# Changing an antibody at the surface of an acyl carrier protein

The surface covered by this antibody spanned helices and loops of an acyl carrier protein from Comamonadaceae. It combined exposed hydrophobic side chains, including methionine and phenylalanine, with acidic and other polar groups.

Target sequence: MTDDPLIPWLRSELARLLDVPTDRIAADTQILELGLDSLAAVRLCGTISEKVGFDVDPMLVFDFPTIDEMVTHLRGLASATEPNA

Starting antibody Fv: VH: DVQLQESGPSLVKPSQTLSLTCSVTGDSISSSIWSWIRKFPGNRLEYMGYVFSDISPNYNPSLKSRISITRDTSKNQYYLDLNSVTTEDTATYYCANLYRLYWGQGTLVTVSA VL: DIVLTQSPATLSVTPGNSVSLSCRASQSISNKLHWYQQKSHESPRLLIKAASTRMSGIPSRFSGSGSGTDFTLSINSVETEDFGMYFCQQYLSSPRTFGGGTKLEIK

The two are predicted to dock like this:
């Protein structure tokens, strides 16, 4: 998943929401350890929903707590087929 | 040790509001997802909803018109209000945090005239 | 809503024998399925997360398998403490849903 454009986009959005440098956020960084509060999580899910074109639940951050896991999940939701397990 | 304890009436009349409190000790409810789940007679479980932020609680669509889940972080409590209950709302009600793996012991609420 | 169908509804077993419990989803849920145990007068306990990952403190006789729509909880050499209700739960999409449960009872 290192070449999926959602990965750098999520790094940038998280860096902005958390007011941290992007180099503190890797695709395997546990997002909740970065201090994501409730408001930031709701805003992140709203921004992701707009980006991917379907509604995203705040549970996303808890069920899929890294960028890699989020992107895998979001791509799975966007497709009815199993692209690559 | 973390404990979740449900409290409230064990008997509610039809058309009334069922109101329950979950008191949390040993952890703060200011973060994470805090849920209500109920178990009907016959062992069917239903995820009712959760509170994460006072701005954006999330509810099972089957209950959306009747349910409210709120919290009071100063008391470390969160609440269930279920309006206009019928006998079909008779169940054991659990508060839970499914991510930190905490469940209350459950409280049976019977809806009966 | 994603419907989870558990079978059998009741499973009678002599302690020492092995069993398998089935959970089938109405649509693919990848591996986004948990298995819970609920003994009489207790709260549910998470046994297996993400279809196959056994939780800390859960005996090795419990194992989970499956992906997509068909999932299995296996209990090798059932012990008397294992009797009770078993539920699957999906977390792929909202609302989270549970299966109807399998009651494991002594034969």
């Amino acid at each position: 998943m290192t070449d999926d454009p959602l990965i750098p986009w999520l790094r940038s959005e998280l860096a902005r929401l958390l007011d941290v440098p992007t180099d503190r956020i890797a695709a395997d960084t546990q997002i909740l350890e970065l201090g994501l509060d409730s408001l930031a999580a709701v805003r992140l899910c709203g921004t992701i929903s707009e980006k991917v074109g379907f509604d995203v639940d705040p549970m996303l951050v808890f069920d899929f707590p890294t960028i890699d896991e989020m992107v895998t999940h979001l791509r799975g939701l966007a497709s009815a087929t199993e692209p690559n397990a | 040790d973390v404990q979740l304890q449900e409290s409230g009436p064990s008997l509610v009349k039809p058309s009334q509001t069922l109101s329950l409190t979950c008191s949390v000790t040993g952890d703060s409810i200011s973060s994470s997802i805090w849920s209500w789940i109920r178990k009907f007679p016959g062992n069917r479980l239903e995820y009712m909803g959760y509170v994460f932020s006072d701005i954006s609680p999330n509810y099972n669509p089957s209950l959306k018109s009747r349910i409210s889940i709120t919290r009071d972080t100063s008391k470390n409590q969160y609440y269930l209000d279920l309006n206009s209950v019928t006998t079909e709302d008779t169940a054991t009600y659990y508060c839970a945090n499914l991510y930190r793996l905490y469940w209350g012991q459950g409280t049976l609420v019977t809806v009966s005239a | 809503d994603i419907v989870l169908t558990q079978s059998p509804a009741t499973l009678s077993v002599t302690p020492g024998n092995s069993v398998s419990l089935s959970c089938r989803a109405s649509q693919s849920i990848s591996n986004k399925l948990h298995w819970y145990q609920q003994k009489s007068h207790e709260s549910p306990r998470l046994l297996i997360k993400a279809a196959s990952t056994r939780m800390s403190g859960i005996p090795s006789r419990f194992s989970g398998s499956g992906s997509g729509t068909d999932f299995t909880l296996s209990i090798n050499s059932v012990e008397t403490e294992d009797f009770g209700m078993y539920f699957c739960q999906q977390y792929l999409s909202s609302p989270r849903t549970f299966g109807g449960g399998t009651k494991l009872e002594i034969k």

The prefixes H: and L: mark the antibody's heavy and light chains, and residues without a prefix belong to the target. Numbering is sequential along each chain. All structures and shifts in binding were computed, and none was checked by measurement.

## Design 1: H:Ser56→Arg and L:Leu92→Ile

These changes, in CDR-H2 and CDR-L3, were predicted to be harmful. One added a long, positive side chain, and the other moved a hydrophobic branch nearer the backbone. Neither this antibody nor the starting one could be placed reliably on the target, so no contacts explained the result. The start remained the working design.

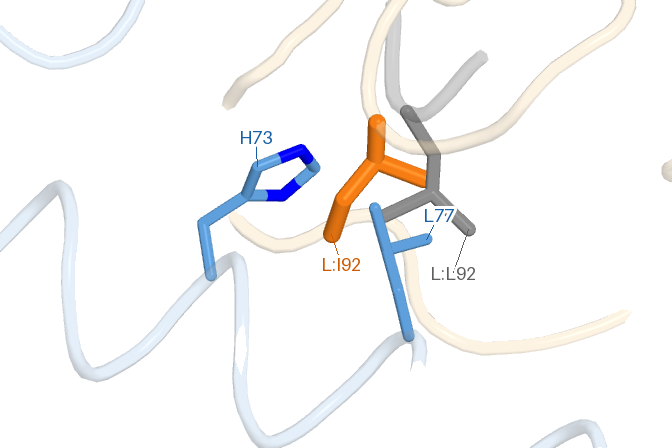
L:Leu92→Ile is shown with the old side chain in gray, the new one in orange, and target His73 and Leu77 in blue. Dashes in these pictures mark polar contacts in a single prediction; a bond that most other predictions lack is treated as absent in the text.

## Design 2: H:Ile33→Phe and L:Leu92→Tyr

Aromatic rings in CDR-H1 and CDR-L3 were predicted to be helpful, and this became the working design. The complex now had a well-defined arrangement. H:Phe33 lay against Val42, Met59 and Phe62, while L:Tyr92 rested on Phe64 and His73 and hydrogen-bonded through its backbone to His73. The broad rings probably covered these patches better than the aliphatic side chains had, although their contributions could not be separated.

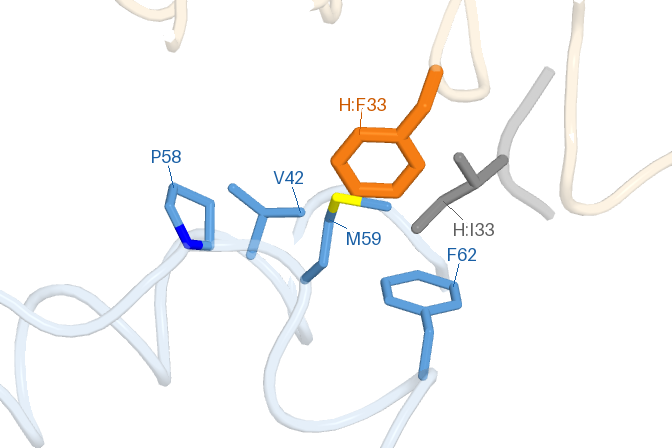
H:Ile33→Phe is shown beside target Val42, Pro58, Met59 and Phe62.

## Design 3: H:Tyr50→Arg, L:Lys32→Tyr and L:Tyr92→Thr

This combination was predicted to be very harmful and was discarded. In the working design, H:Tyr50 in CDR-H2 hydrogen-bonded to Asp57 and touched Met59. L:Lys32 in CDR-L1 bonded to the Asp63 backbone, lay along Phe64 and formed a salt bridge with Glu69. The variant had no dependable placement, perhaps because it gave up that charge pairing along with the rings of H:Tyr50 and L:Tyr92.

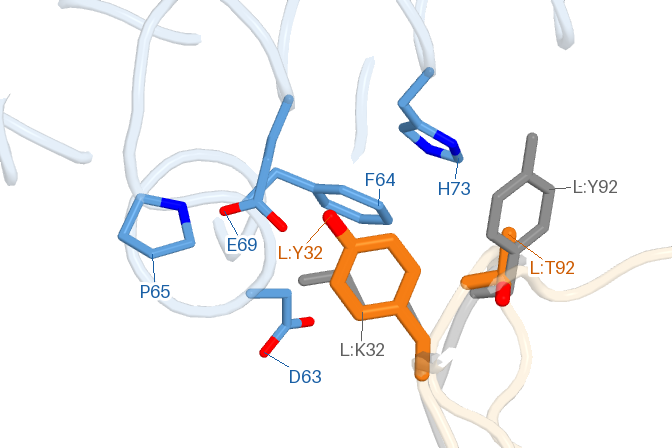
L:Lys32→Tyr and L:Tyr92→Thr are overlaid on the earlier design's pose, with target Asp63, Phe64, Pro65, Glu69 and His73.

## Design 4: L:Tyr92→Phe and L:Arg96→Lys

These CDR-L3 changes were predicted to be harmless but offered no gain, so the working design stood. L:Phe92 still met Phe64, though no longer His73. L:Lys96 preserved the arginine's salt bridge with Asp63 and also touched Met59. Elsewhere, H:Phe33 lost Val42, and H:Phe52 traded Leu39 for Pro58. Retaining a ring and a positive charge apparently preserved most of what these positions supplied.

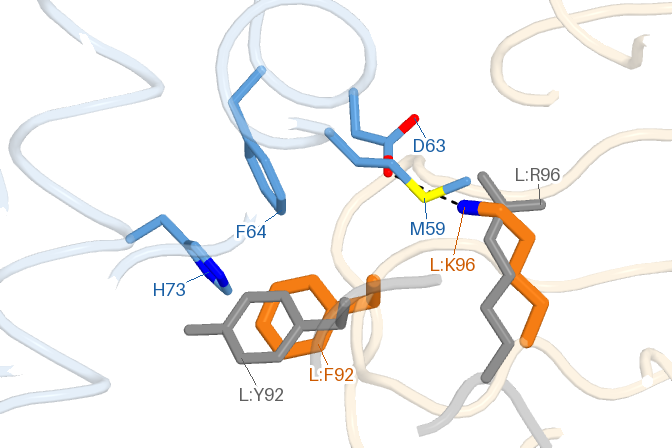
L:Tyr92→Phe and L:Arg96→Lys appear with target Met59, Asp63, Phe64 and His73.

## Design 5: H:Tyr99→Gly and L:Ser94→Val

Predicted to be strongly harmful, this pair was dropped. H:Tyr99 in CDR-H3 had covered Met59 and Phe62 and hydrogen-bonded to Asp63, while L:Ser94 in CDR-L3 had bonded to Asp57. Glycine has no side chain to bury and valine has no hydroxyl, which may explain why the modelled complex became uncertain.

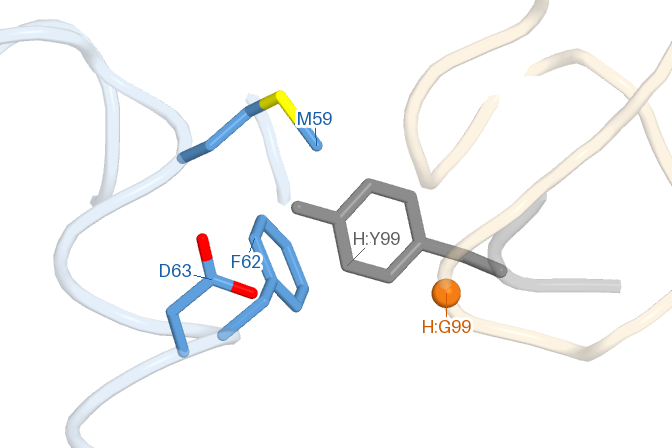
H:Tyr99→Gly is drawn with target Met59, Phe62 and Asp63.

## Design 6: H:Ser31→Asn, H:Pro57→Arg and H:Tyr99→Leu

These changes, one in each heavy-chain CDR, were predicted to be very helpful, and all entered the working design. H:Leu99 kept the contacts with Met59 and Phe62 without the tyrosine's hydrogen bond to Asp63, suggesting that hydrophobic fit mattered more here. H:Asn31 grazed Ser38 and Leu39, where serine had made no lasting contact, and neither H:Pro57 nor H:Arg57 steadily engaged the target.

Elsewhere, H:Asn58 gained a hydrogen bond to Asp57 and L:Arg96 reached Met59, while H:Ile55 left Val42. No single change could be credited.

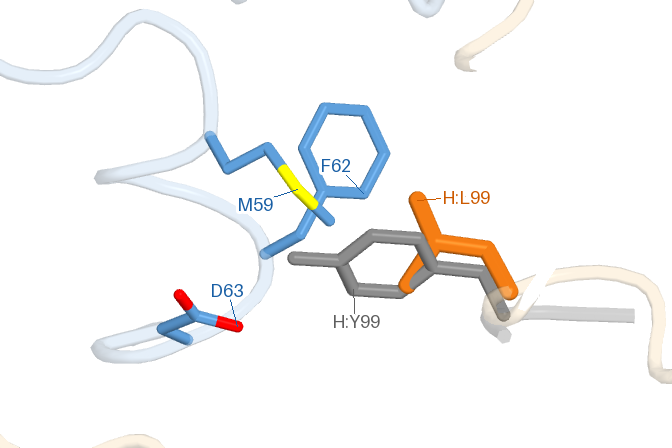
H:Tyr99→Leu is shown against target Met59, Phe62 and Asp63.

## Design 7: H:Asn58→Arg and H:Leu99→Ile

The prediction for this pair was harmless, with no advantage, and the working design stayed. In CDR-H2, H:Arg58 replaced the hydrogen bond to Asp57 with a salt bridge to Asp55, a bond to the Val56 backbone and contact with Asp57 and Pro58. H:Ile99 covered the same residues as leucine, while H:Tyr50 lost Pro58. The cost of desolvating and ordering arginine may have offset its new interactions.

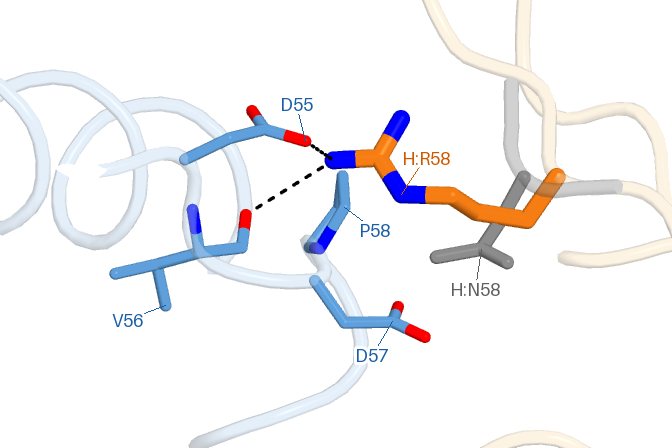
H:Asn58→Arg appears beside target Asp55, Val56, Asp57 and Pro58.

## Design 8: H:Phe52→Tyr, L:Lys32→Leu and L:Tyr92→Leu

Together these were predicted to be very harmful, and none was kept. H:Phe52 in CDR-H2 had rested on Ser38, Leu39 and Val42, but the variant's position was too uncertain to compare contacts. Plausible costs included a hydroxyl on that largely nonpolar patch, loss of the charge facing Glu69, and removal of the ring beside Phe64.

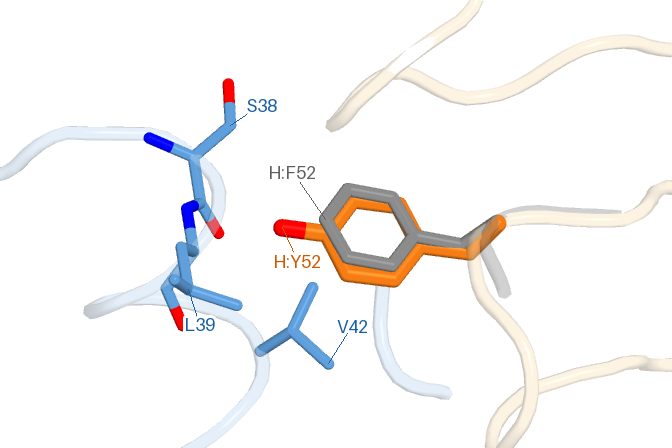
H:Phe52→Tyr is superimposed on the earlier design's pose, near target Ser38, Leu39 and Val42.

## Design 9: H:Phe52→Tyr, H:Leu99→Gln and L:Tyr92→Leu

A strongly harmful effect was predicted, leaving the working design unchanged. H:Tyr52 hydrogen-bonded to Ser38 and the backbone of Ser38 and Leu39, but lost the phenylalanine's packing against Leu39. H:Gln99 put a polar amide where leucine had met Met59 and Phe62. L:Leu92 touched Phe64 without the backbone bond to His73, and H:Asn58 released Asp57. The new hydrogen bonds seemingly could not repay a poorer hydrophobic match.

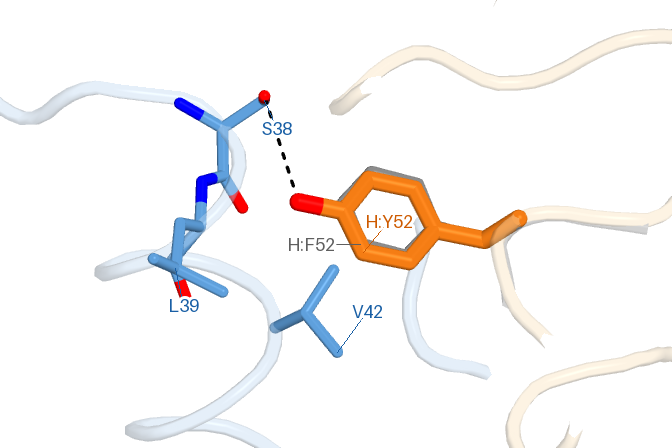
H:Phe52→Tyr is drawn with target Ser38, Leu39 and Val42.

## Design 10: H:Asn58→Tyr and L:Tyr92→Glu

This design was predicted to be harmful and was set aside. H:Tyr58 lost the bond to Asp57 and found no stable replacement. L:Glu92 remained on Phe64 but no longer bonded to His73. A carboxylate was probably a poor partner for a phenyl ring on an already acidic surface.

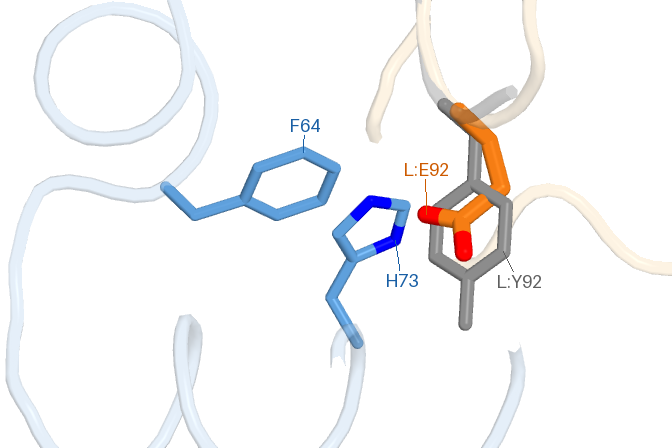
L:Tyr92→Glu is shown with target Phe64 and His73.

## Design 11: L:Tyr91→Ile and L:Tyr92→Trp

Changing these CDR-L3 neighbors was predicted to be harmful, so both tyrosines stayed. L:Ile91 still touched Asp63, and L:Trp92 kept Phe64 and the backbone bond to His73 while also leaning on that histidine. However, H:Tyr50 lost Pro58 and H:Asn58 lost its bond to Asp57. The reshaped loop may have disturbed how the heavy chain sat.

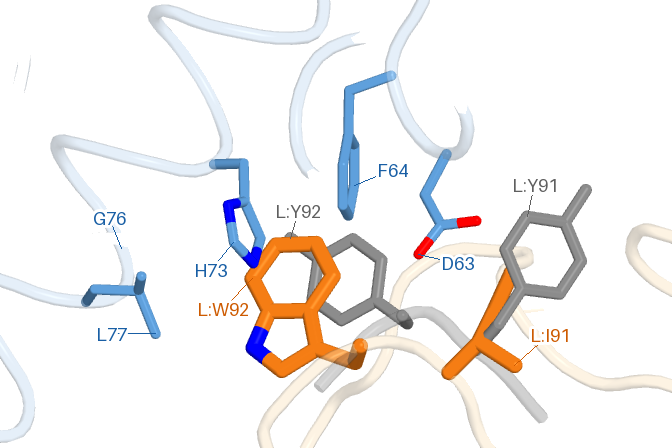
L:Tyr92→Trp and L:Tyr91→Ile appear among target Asp63, Phe64, His73, Gly76 and Leu77.

## Design 12: H:Phe52→Met and L:Lys32→Thr

These changes were predicted to be severely harmful and were not adopted. H:Met52 reached Val42 but not Ser38 or Leu39. L:Thr32 retained Phe64 but lacked the lysine's links to Asp63 and Glu69. Although L:Tyr91 gained Phe64, L:Tyr92 lost it, H:Phe33 lost Val42 and H:Tyr50 lost Pro58. Removing a broad ring and a long, charged side chain appeared to loosen the wider interface.

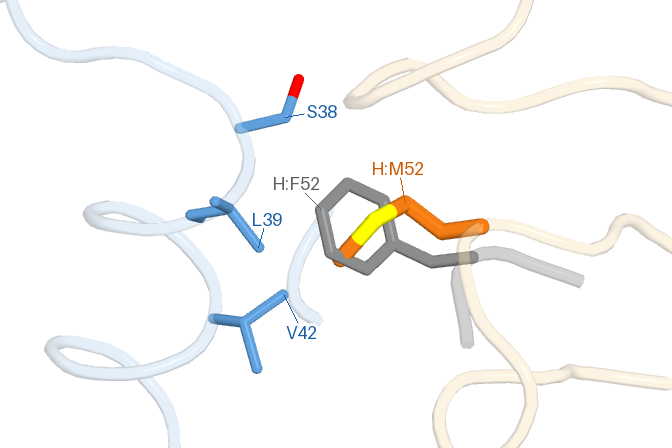
H:Phe52→Met is shown beside target Ser38, Leu39 and Val42.

## Design 13: H:Asn31→Asp, H:Asn58→His and L:Tyr92→Thr

The predicted effect was very harmful, and the working design was retained. H:Asp31 brushed Ser38 and Leu39 much as asparagine had. H:His58 touched Asp57 without the earlier hydrogen bond. L:Thr92 only skimmed Phe64 and His73 and lacked the backbone bond, so it was probably too small to stand in for tyrosine.

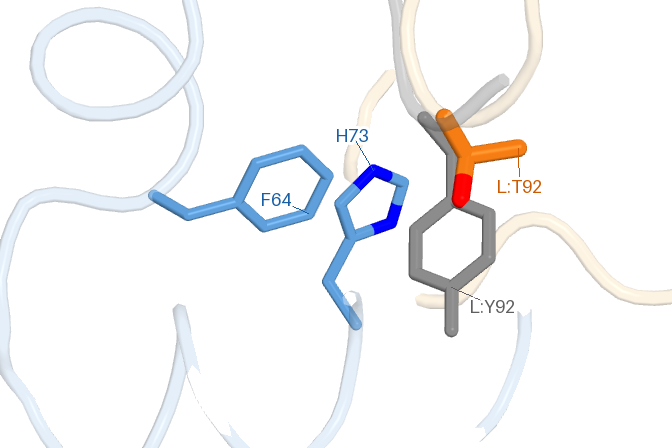
L:Tyr92→Thr is drawn with target Phe64 and His73.

## Design 14: H:Ser53→Asp and H:Leu101→Pro

This pair, in CDR-H2 and CDR-H3, was predicted to be helpful and joined the working design. Neither original residue had steadily contacted the target. H:Asp53 now grazed Leu39, while H:Pro101 made no lasting contact. Nearby, H:Tyr50 gained a hydrogen bond to the Met59 backbone, and H:Ser56 met Pro58. Direct contacts explained little, but the changes may have shaped the loops favorably, since proline restricts backbone motion.

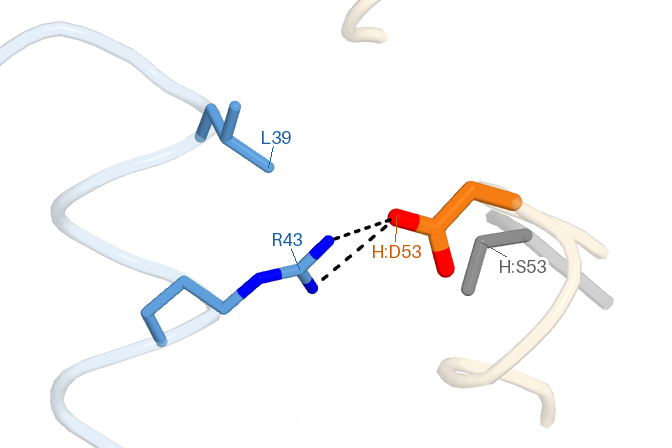
H:Ser53→Asp appears near target Leu39 and Arg43.

## Design 15: H:Phe33→Tyr and H:Ser56→Asn

These two changes were predicted to be harmful and were left behind. H:Tyr33 kept the ring's contacts with Val42, Pro58, Met59 and Phe62 and added a hydrogen bond to the Pro58 backbone. H:Asn56 reached Val42 as well as Pro58. The contacts alone did not explain the decline, though burying polar groups in this hydrophobic patch may have been costly.

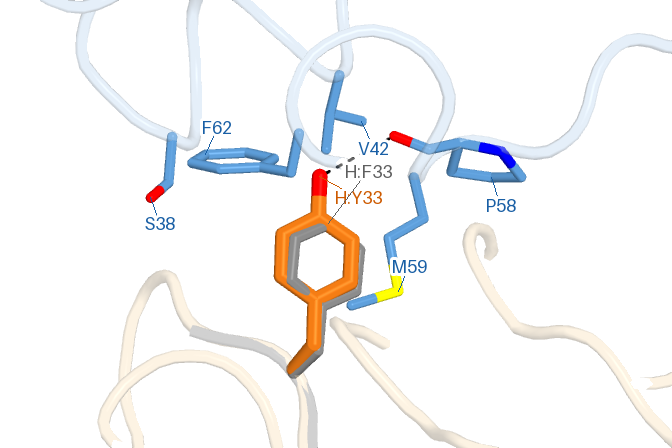
H:Phe33→Tyr is shown among target Ser38, Val42, Pro58, Met59 and Phe62.

## Design 16: H:Phe33→Ile, H:Asp53→Ser and H:Leu99→Tyr

Restoring these starting residues was predicted to be very harmful, so the working design held. H:Ile33 kept Met59 and Phe62 but lost Val42 and Pro58, H:Ser53 fell away from Leu39, and H:Tyr99 regained its bond to Asp63. The antibody shifted, bringing H:Phe52 onto Ala41 and Phe62. H:Asn31 lost a backbone bond to Ser38, and H:Tyr50 lost Pro58 and its bond to Met59. Less bulk at H:33 and more at H:99 may have unsettled the fit.

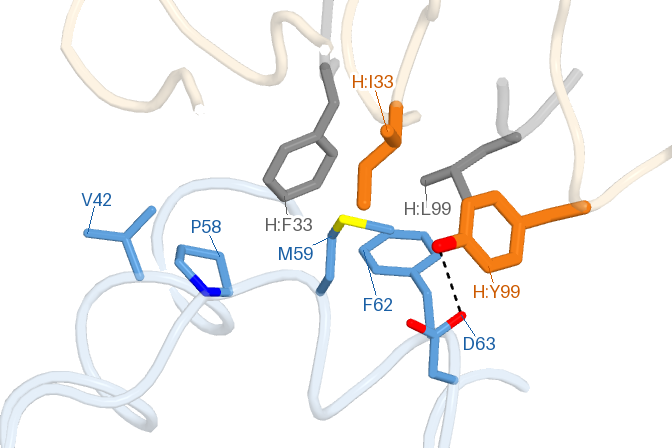
H:Phe33→Ile and H:Leu99→Tyr are drawn with target Val42, Pro58, Met59, Phe62 and Asp63.

## Design 17: H:Phe33→Val and L:Tyr92→Ser

Smaller side chains here were predicted to be strongly harmful and were rejected. No reliable arrangement of the complex emerged. Valine probably could not span the patch from Val42 to Phe62 as phenylalanine had, nor serine cover Phe64 and His73.

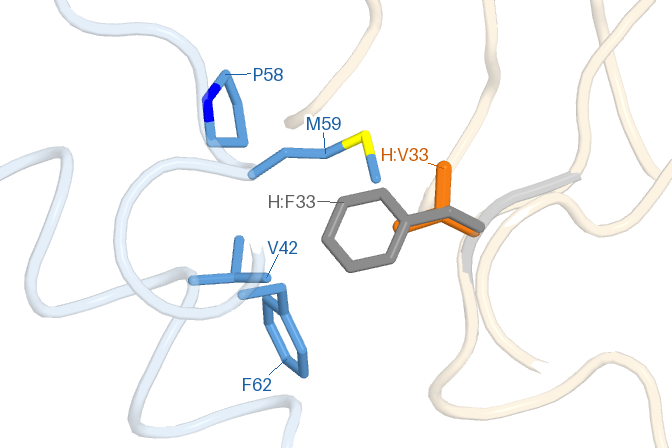
H:Phe33→Val is overlaid on the earlier design's pose, with target Val42, Pro58, Met59 and Phe62.

## The changes carried forward

Design 14 was the best overall, with a large predicted improvement over the start and a confidently modelled interface. It carried H:Ser31→Asn, H:Ile33→Phe, H:Ser53→Asp, H:Pro57→Arg, H:Tyr99→Leu, H:Leu101→Pro and L:Leu92→Tyr.

Final sequence: VH: DVQLQESGPSLVKPSQTLSLTCSVTGDSISNSFWSWIRKFPGNRLEYMGYVFDDISRNYNPSLKSRISITRDTSKNQYYLDLNSVTTEDTATYYCANLLRPYWGQGTLVTVSA VL: DIVLTQSPATLSVTPGNSVSLSCRASQSISNKLHWYQQKSHESPRLLIKAASTRMSGIPSRFSGSGSGTDFTLSINSVETEDFGMYFCQQYYSSPRTFGGGTKLEIK

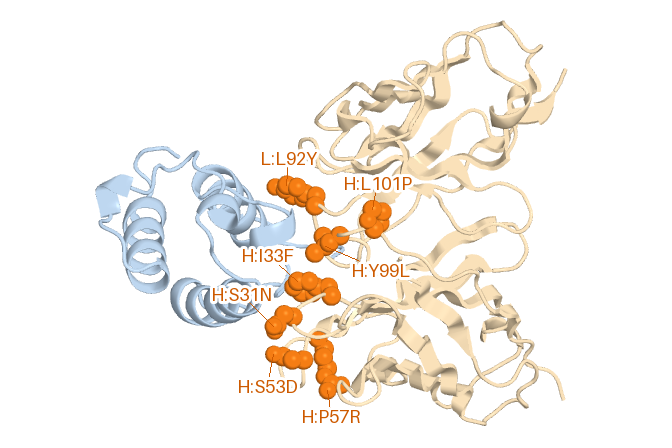
The whole final complex is shown with the target in pale blue, the antibody in pale orange, and side chains that differ from the start as orange spheres.

## What the predictions favored

Because changes always came in groups, the preferences at individual positions were inferred. The predictions favored nonpolar cover for Leu39, Val42, Pro58, Met59 and Phe62, supplied by phenylalanine at H:33 and H:52 and leucine or isoleucine at H:99. Beside Phe64, they favored tyrosine or phenylalanine at L:92.

The surrounding acidic residues were best matched by positive charges and hydrogen-bond donors: L:Lys32 for Glu69, arginine or lysine at L:96 for Asp63, and H:Tyr50 and H:Asn58 for Asp57, with arginine tolerated at H:58.

The predictions argued against shrinking the central rings, removing the charge at L:32, or adding polar groups at H:33, H:52 and H:99, even when those groups formed new hydrogen bonds.